The target is a DNA primase from Streptomyces, possibly just one domain of it.

Target sequence: MADELVTVPVGVAWDVARLPAAEGWRTVQILQNLGEAGPVLLGPKGVEVMVPVGAAHDWDLPGARVLARAEHVDVPPPRVVAPHTRHRHTWIVPPTGEPAVLTDADALYGAYAAALATGASAR

The starting binder is a helical miniprotein of 89 residues: MTKEEAFKELKKKLLEIIERAPNESYDQIFGIALAEIWELEDEVEEDETLKKLIEIADKRDSDKFDGDYESFKKKMKELVKEVLEALAQ

This is the structural model for those sequences.
Amino acid sequence: MADELVTVPVGVAWDVARLPAAEGWRTVQILQNLGEAGPVLLGPKGVEVMVPVGAAHDWDLPGARVLARAEHVDVPPPRVVAPHTRHRHTWIVPPTGEPAVLTDADALYGAYAAALATGASAR
Amino acid sequence: MTKEEAFKELKKKLLEIIERAPNESYDQIFGIALAEIWELEDEVEEDETLKKLIEIADKRDSDKFDGDYESFKKKMKELVKEVLEALAQ
């Protein structure tokens, strides 16, 4: 039996920062190395990082977008983890039990900025 | 961006992924490679080559993959080969 995606509204339990796939992956590696990564989803629109509601309000980095409350994200069950996908979606960092510990928005901003700067020299 | 620029950028990114993927994160980076292809649906208007590229990526959607780094390299080389063949048409 295939598990279906669940459509979840942005702005209720968490907000979402959407990053381009390659830069987003580097960002997540930085956060994981620091022990700061909360849930991270990969989908056909890129890497989507769950942050506390309202925390990423004034983002100004290129390529990144904070999703609006009118938007939704489709999420697979927590057990669908890379490299496995369902309907083009997978968790890079699956949500954990109790209230999931979300990625701190300032930490995410700094990690993404670092990923952009490092990518300039490597790309 | 034009479709030609998008396809060229996709080729560049996939070749860089094969060359530079870290051993310890190969399973995640395979998903990133698929997402790079899927993202083209938002960047390129309906196109016969785009349709083939999406089909190539979708063949690997829901794939069961008990992989190690060698299995990842094999799957990536096969993906890139199919992408390059589609781009050459």
């Amino acid at each position: 039996m295939a598990d279906e995606l669940v459509t979840v509204p942005v702005g209720v339990a968490w907000d979402v920062a959407r990053l381009p796939a390659a830069e987003g992956w580097r960002t997540v590696q930085i956060l994981q190395n620091l022990g700061e990564a909360g849930p991270v989803l990969l989908g056909p629109k890129g890497v989507e990082v769950m942050v506390p509601v309202g925390a990423a309000h004034d983002w100004d980095l290129p390529g990144a977008r904070v999703l609006a409350r009118a938007e939704h994200v489709d999420v697979p069950p927590p057990r669908v983890v890379a490299p496995h996908t369902r309907h083009r979606h997978t968790w890079i960092v699956p949500p954990t039990g109790e209230p999931a510990v979300l990625t701190d928005a300032d930490a995410l901003y700094g990690a993404y900025a670092a990923a952009l700067a490092t990518g300039a020299s490597a790309r | 961006m034009t479709k030609e620029e998008a396809f060229k950028e996709l080729k560049k990114k996939l070749l860089e992924i094969i060359e530079r993927a870290p051993n310890e994160s190969y399973d995640q980076i395979f998903g990133i490679a698929l997402a790079e292809i899927w993202e083209l649906e938002d960047e390129v208007e309906e196109d016969e080559t785009l349709k083939k590229l999406i089909e190539i990526a979708d063949k690997r959607d829901s794939d069961k993959f008990d992989g190690d780094y060698e299995s990842f390299k094999k799957k990536m080389k096969e993906l890139v080969k199919e992408v390059l063949e589609a781009l050459a048409q």

The site on the target includes a helical stretch bearing A21, W25 and Q29, strand residues L42 and I92, and loops spanning G43 to G46 and A82 to R88. Every structure and outcome here is computed, and none comes from an assay. Substitutions are always in the binder, and each mutant is compared with the working design, the best so far.

Binder W38, in helix 2, packs against target P44 and R88. With W38->Y, would you expect a stronger or weaker binder?

Result: Much weaker, by prediction. No reliable binding pose emerges, perhaps because tyrosine's smaller ring cannot span both target loops.

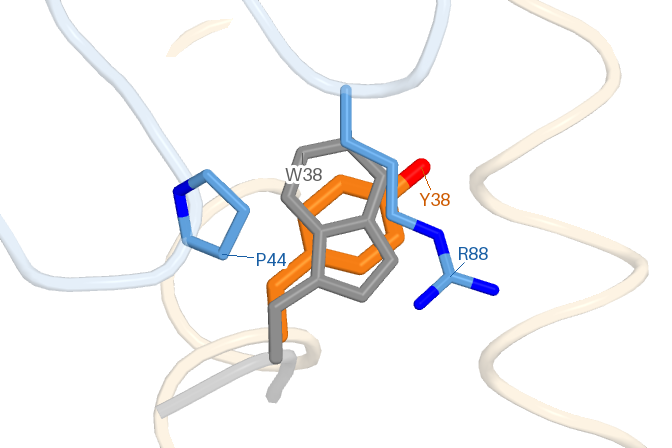
W38->Y beside target P44 and R88, with the old side chain gray, the new one orange and target residues blue. The close-ups each come from a single predicted structure, whose polar contacts are dashed; only those that persist from model to model count as bonds in the text.

Binder E39, in helix 2, hydrogen-bonds to the target's A21 backbone and rests against K45. Does E39->K reduce predicted affinity?

Result: Yes, sharply. The model cannot place the mutant with confidence. A positive charge beside target K45 is probably repelled, and lysine cannot accept a hydrogen bond as glutamate does.

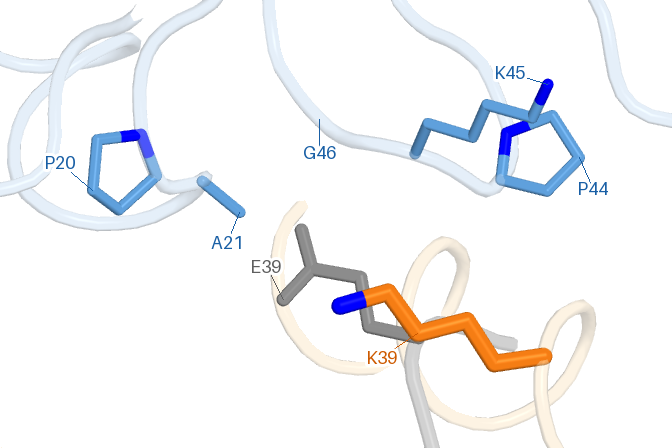
E39->K near target A21, P44 and K45.

Binder S25, in helix 2, grazes target W25 and Q29. Loop residues S62 and F65 make backbone hydrogen bonds to target T85 and H84, and F65 packs on P83. What is the predicted consequence of S25->D + S62->K + F65->Y?

Result: Greatly reduced binding, with no dependable pose. Lysine may be unwelcome near target R86, but no single substitution can be blamed.

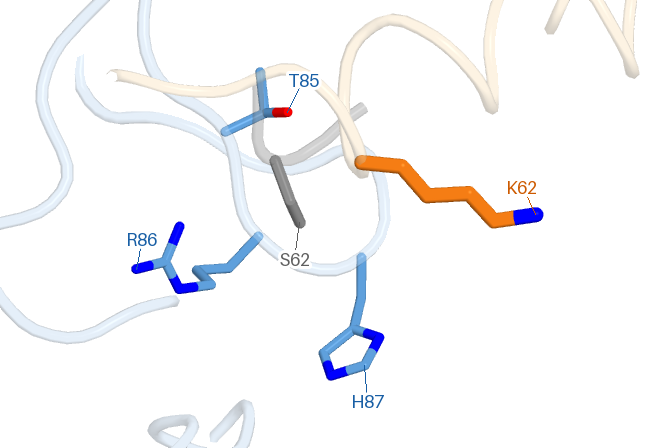
S62->K, overlaid on the earlier pose, near target T85, R86 and H87.

Binder loop residue D61 hydrogen-bonds to target T85 and the R88 backbone, and lies against H87 and R88. Should D61->T give a stronger or weaker binder?

Result: Far weaker in the model, which finds no convincing pose. Threonine probably lacks the charge and geometry that let aspartate fit this basic loop.

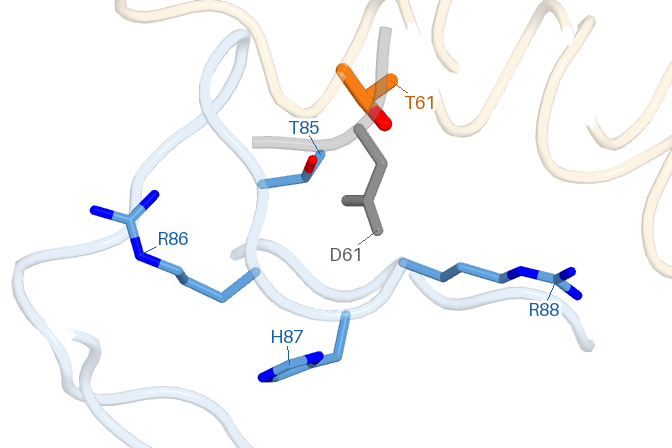
D61->T, overlaid on the earlier pose, near target T85, H87 and R88.

Binder E39 again, with its hold on the target's A21 backbone and K45: does E39->H lower computed affinity?

Result: No, it seems to increase. H39 hydrogen-bonds to the backbone of target P44 instead. A polar, mostly neutral side chain may suit these exposed backbone groups while avoiding lysine's repulsion. This mutant becomes the working design.

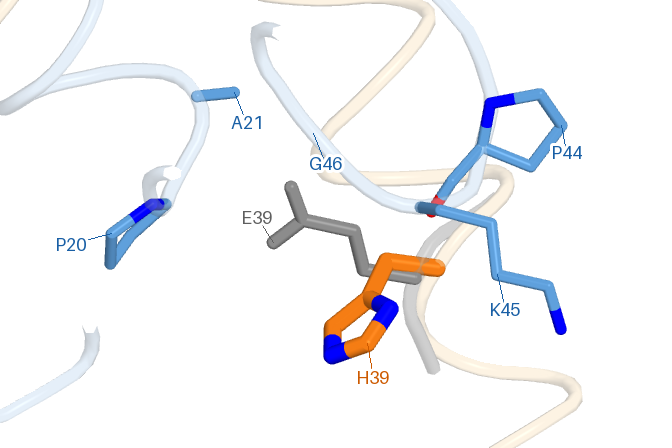
E39->H near target A21, P44 and K45.

Binder loop residue A21 hardly meets target W25, D58 in helix 3 forms a salt bridge with target R88, and F65 lies against target P83 and H84. How does A21->V + D58->L + F65->V affect modelled binding?

Result: It falls steeply, leaving no trustworthy pose. Leucine cannot keep the salt bridge and valine offers less surface than phenylalanine, though their effects are not separated.

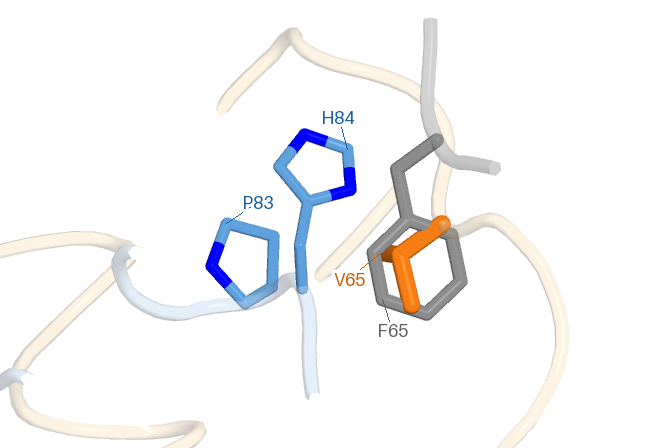
F65->V, overlaid on the earlier pose, near target P83 and H84.

Binder R20, in helix 1, sits near the like charge of target R26. Is R20->Y predicted to strengthen or weaken binding?

Result: Weaken it, greatly. Y20 finds no steady partner. Binder D61 gains packing on target T85, but binder S25 and Q28 lose interactions with target W25, and H39 loses its hydrogen bond. The contacts do not explain why removing a repulsion has these effects.

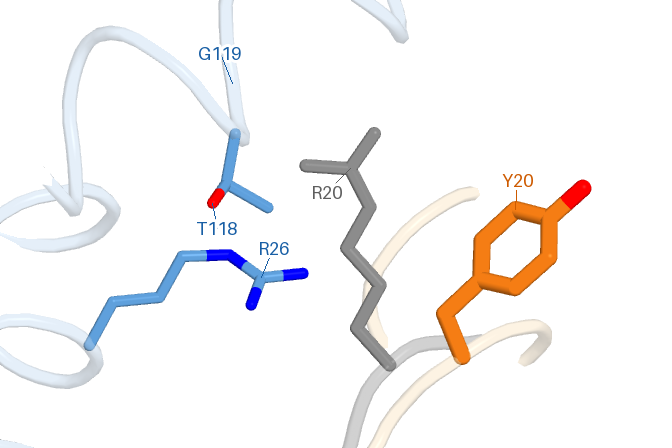
R20->Y with target R26, T118 and G119.

Binder I29, in helix 2, packs on target W25, while D61 and S62 hold the target loop at T85, with D61 also reaching H87 and R88. Does I29->Q + D61->E + S62->W reduce predicted affinity?

Result: Yes, severely, and no pose is well supported. Two larger side chains may crowd the loop, or glutamine may suit the tryptophan poorly.

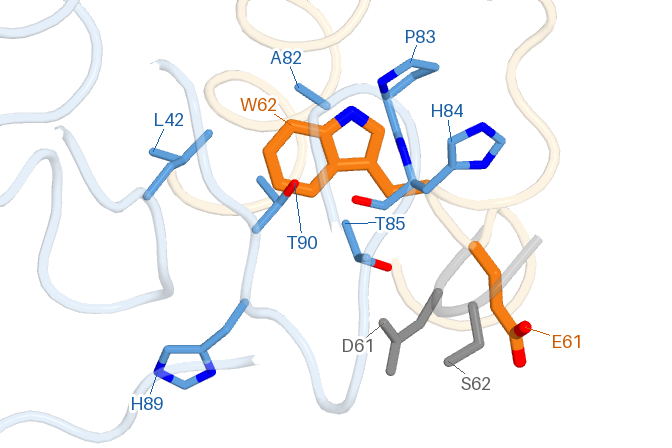
S62->W and D61->E, overlaid on the earlier pose, near target P83, H84 and T85.

Binder W38 still touches target P44 and R88. What does W38->Y do to computed binding now that H39 is its neighbor?

Result: It greatly reduces it, again without a reliable pose. The larger indole ring appears to matter in both backgrounds.

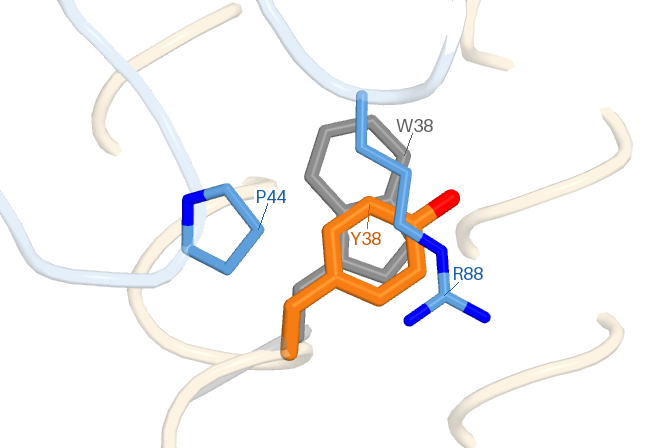
W38->Y, overlaid on the earlier pose, beside target P44 and R88.

Binder D27, in helix 2, rests on target P83. Would D27->N make the predicted binding stronger or weaker?

Result: Weaker. N27 keeps the same contact, so the contacts alone do not account for the decline.

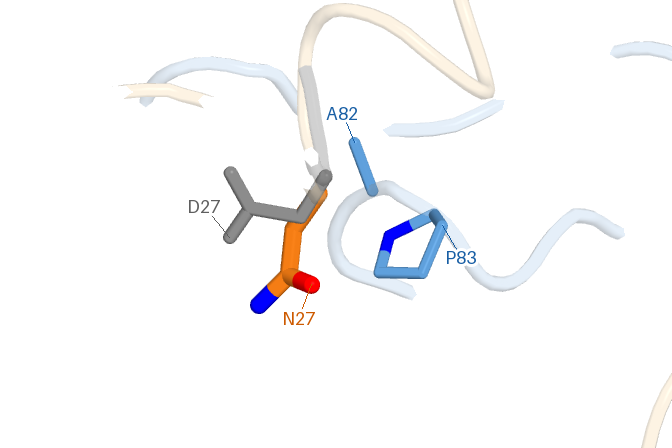
D27->N beside target A82 and P83.

Binder S25 now lies against target W25. Does S25->T lower modelled affinity?

Result: Yes, it seems to decrease. T25 keeps that contact, but binder P22 leaves target W25 and binder F65 stops packing on target H84. The extra methyl group may nudge the binder out of position.

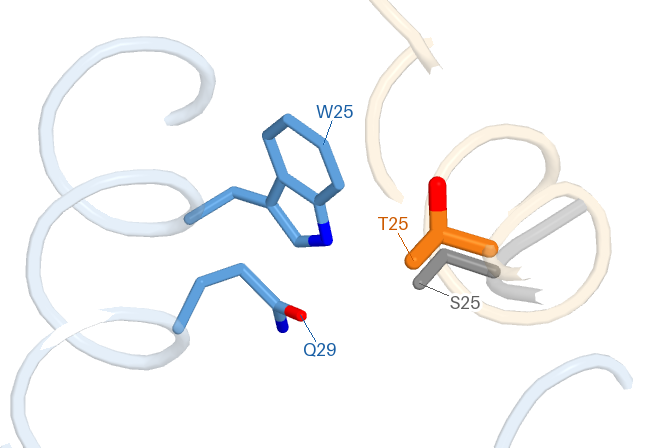
S25->T beside target W25 and Q29.

Binder E41, in helix 2, forms a salt bridge with target R88. What is the predicted effect of E41->M?

Result: Much reduced binding, with no credible pose. Methionine has similar reach but no charge, suggesting that the ion pair is what counts.

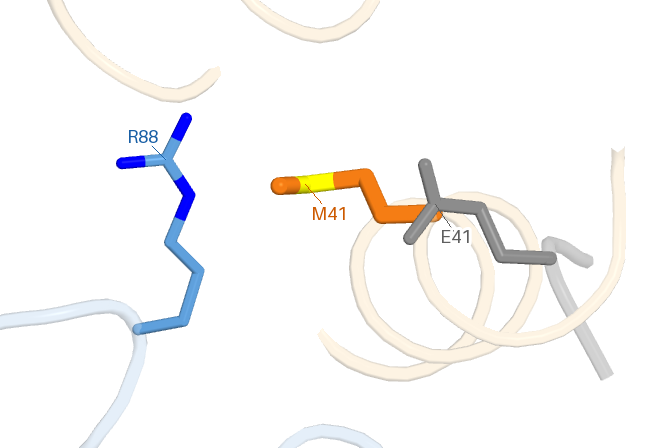
E41->M beside target R88.

Given that same salt bridge to target R88, would you expect E41->K to bind more strongly or more weakly?

Result: Far more weakly in the prediction, which cannot settle on a pose. Lysine presumably turns attraction into repulsion.

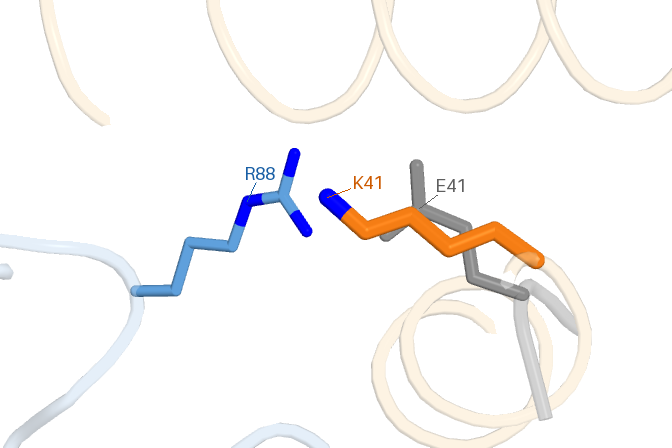
E41->K, overlaid on the earlier pose, beside target R88.

Binder G31, in helix 2, only brushes target L42. Does G31->P reduce computed affinity?

Result: No, it seems to rise. P31 packs against target L42, A82 and P83, although binder P22 and F65 lose their packing contacts. Proline often disrupts helices, but here its ring probably fills a nonpolar hollow that glycine leaves empty. The working design now carries H39 and P31.

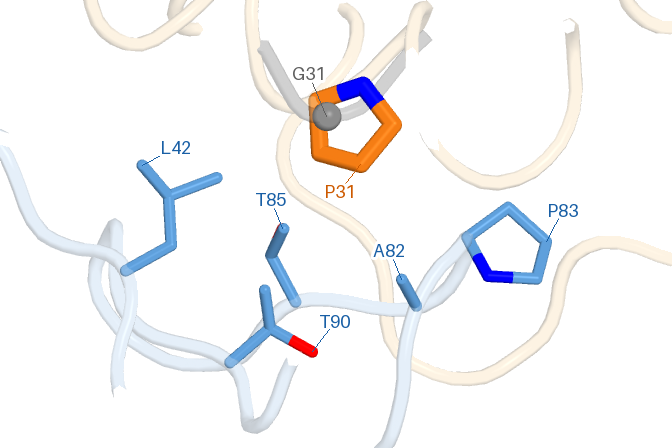
G31->P among target L42, A82 and P83.

Binder K13, in helix 1, is marginally in touch with target E23. Q28, in helix 2, hydrogen-bonds to target W25 and Q29, and F65's backbone bonds to target H84. How does K13->R + Q28->P + F65->V change predicted binding?

Result: It drops greatly. R13 remains peripheral. P28 packs on target W25 and I92, and V65 on P83, but the hydrogen bonds at both positions disappear. Binder P31 shifts from target L42 toward T85, and binder S25 and I29 leave target W25. Lost hydrogen bonds or a distorted helix could be responsible.

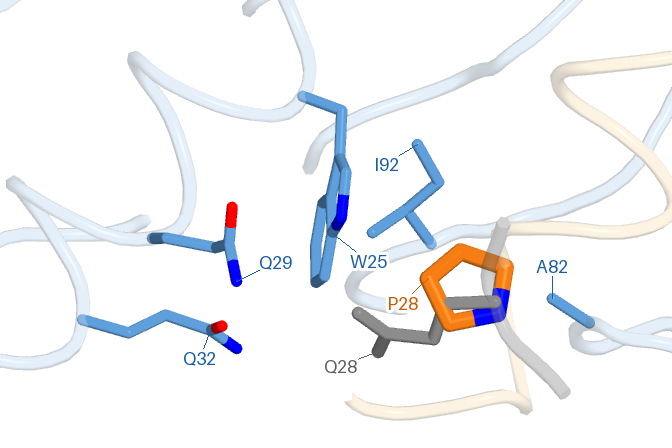
Q28->P near target W25, Q29 and I92.

Binder K13 and loop residue D63 just skim target E23 and H84, respectively, while Q28 bonds to target W25 and Q29. Is K13->Y + Q28->I + D63->L expected to bind more strongly or more weakly?

Result: Much more weakly, with no secure pose predicted. Both mutants lacking Q28 fare badly, which hints that its amide matters, though neither isolates it.

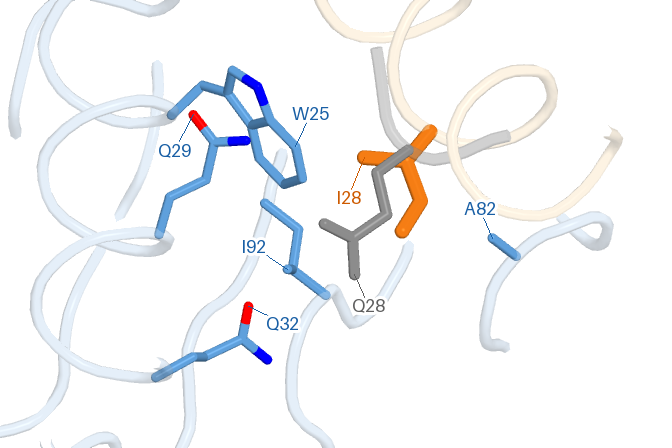
Q28->I near target W25, Q29 and I92.

In the working design, binder R20 scarcely reaches target A122, D27 rests on target P83, and H39 only grazes target P44 and K45. Does R20->F + D27->N + H39->Q lower predicted affinity?

Result: No, it appears to increase. F20 has no steady partner and N27 stays on P83. Q39 hydrogen-bonds to the target's A21 backbone, makes a backbone-to-backbone bond with P44, and packs on K45 and G46. Binder E36 also gains packing on target A22. Q39 is a plausible contributor, especially as D27->N alone was unfavorable earlier, but the credit cannot be assigned. All three substitutions enter the working design.

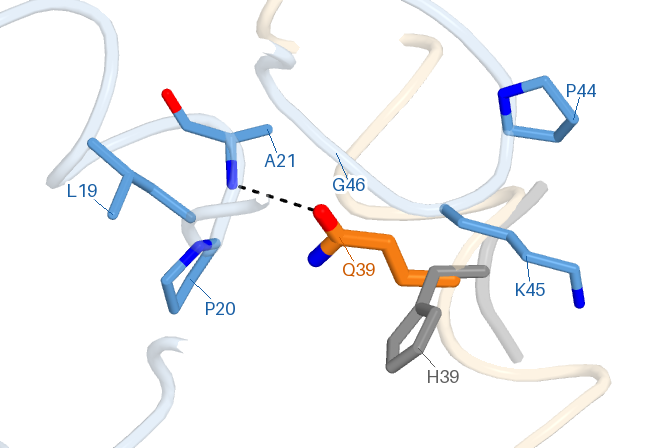
H39->Q among target A21, P44, K45 and G46.

Binder I29 packs on target W25, its helix 2 neighbor I32 sits against target A21, W25 and L42, and D63 skims target H84. What does I29->L + I32->F + D63->E do to modelled binding?

Result: It reduces it. L29 and E63 touch what their predecessors did, and F32 additionally reaches target V47 and I92. Binder K13 trades a salt bridge with target E23 for packing on A22, Q28 loses its bond to target W25, and E36 loses packing on A22. The bulkier ring may displace its neighbors, though it is not tested alone.

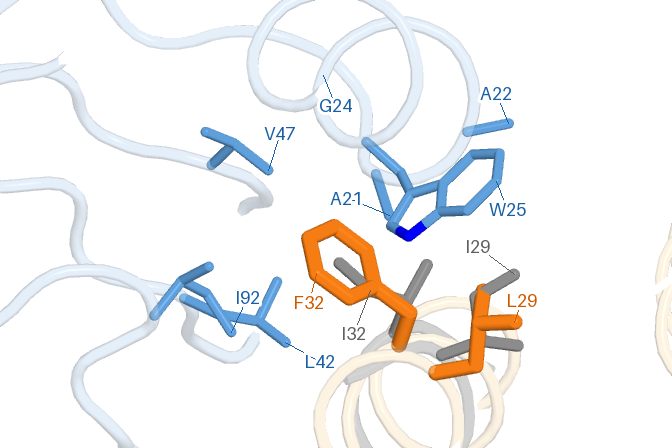
I32->F and I29->L near target A21, W25, L42, V47 and I92.

Binder Q39 bonds to the target backbone at A21 and P44 and packs on K45 and G46. Would Q39->L be a stronger or weaker binder in the model?

Result: Weaker. L39 keeps only the K45 contact, and binder E36 loses packing on target A22. Leucine's side chain cannot hydrogen-bond, which supports a role for glutamine's amide.

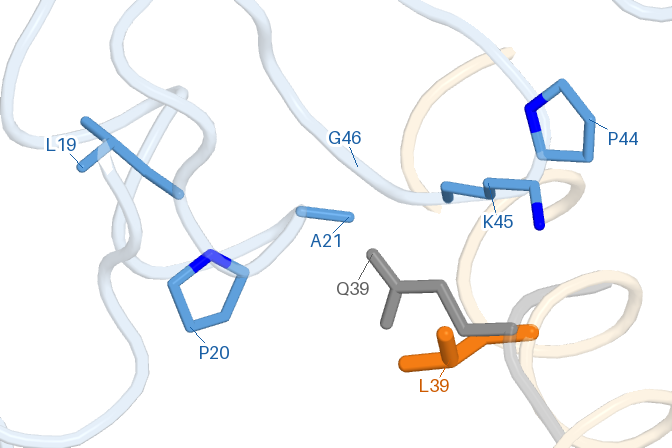
Q39->L near target A21, P44 and K45.

The best design overall differs from the start by R20->F + D27->N + G31->P + E39->Q. It has a confidently modelled interface and is predicted to bind far better than the starting binder.

Final sequence: MTKEEAFKELKKKLLEIIEFAPNESYNQIFPIALAEIWQLEDEVEEDETLKKLIEIADKRDSDKFDGDYESFKKKMKELVKEVLEALAQ

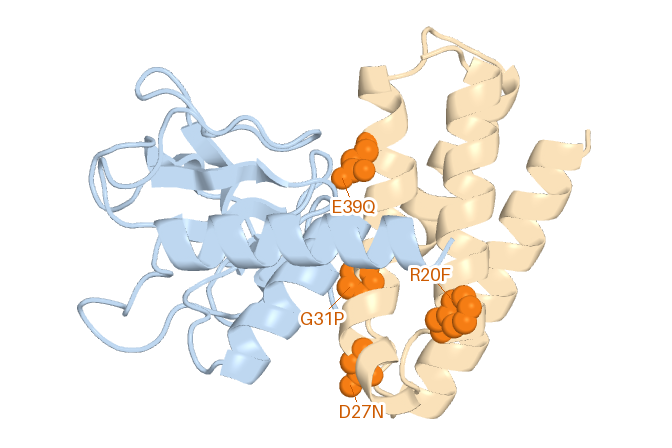
The final complex, with the target pale blue, the binder pale orange and side chains that differ from the start as orange spheres.

The predictions favor a binder whose helix 2 lays snug nonpolar side chains against target A21, W25, L42 and P83: isoleucines at 29 and 32, and proline at 31. Beside these, they favor tryptophan at 38 across target P44 and R88, glutamine at 28 bonding to target W25 and Q29, and a neutral hydrogen-bonding side chain at 39, where glutamine reaches the target backbone.

Around target R88, the predictions favor acidic binder residues. E41 and D61 each resist the single substitutions tried, and D58 adds another salt bridge. The backbone of binder S62 and F65 holds target T85 and H84. Further salt bridges join binder D42 to target K45, K13 to target E23, and E9 and E16 to target R123, though none is tested alone.

The modelled results argue against lysine at binder positions 39 and 41, tyrosine at 38 or 20, and threonine at 25 or 61. They also discourage trading hydrogen bonds or salt bridges for nonpolar bulk, since touching more of this target does not by itself improve predicted binding.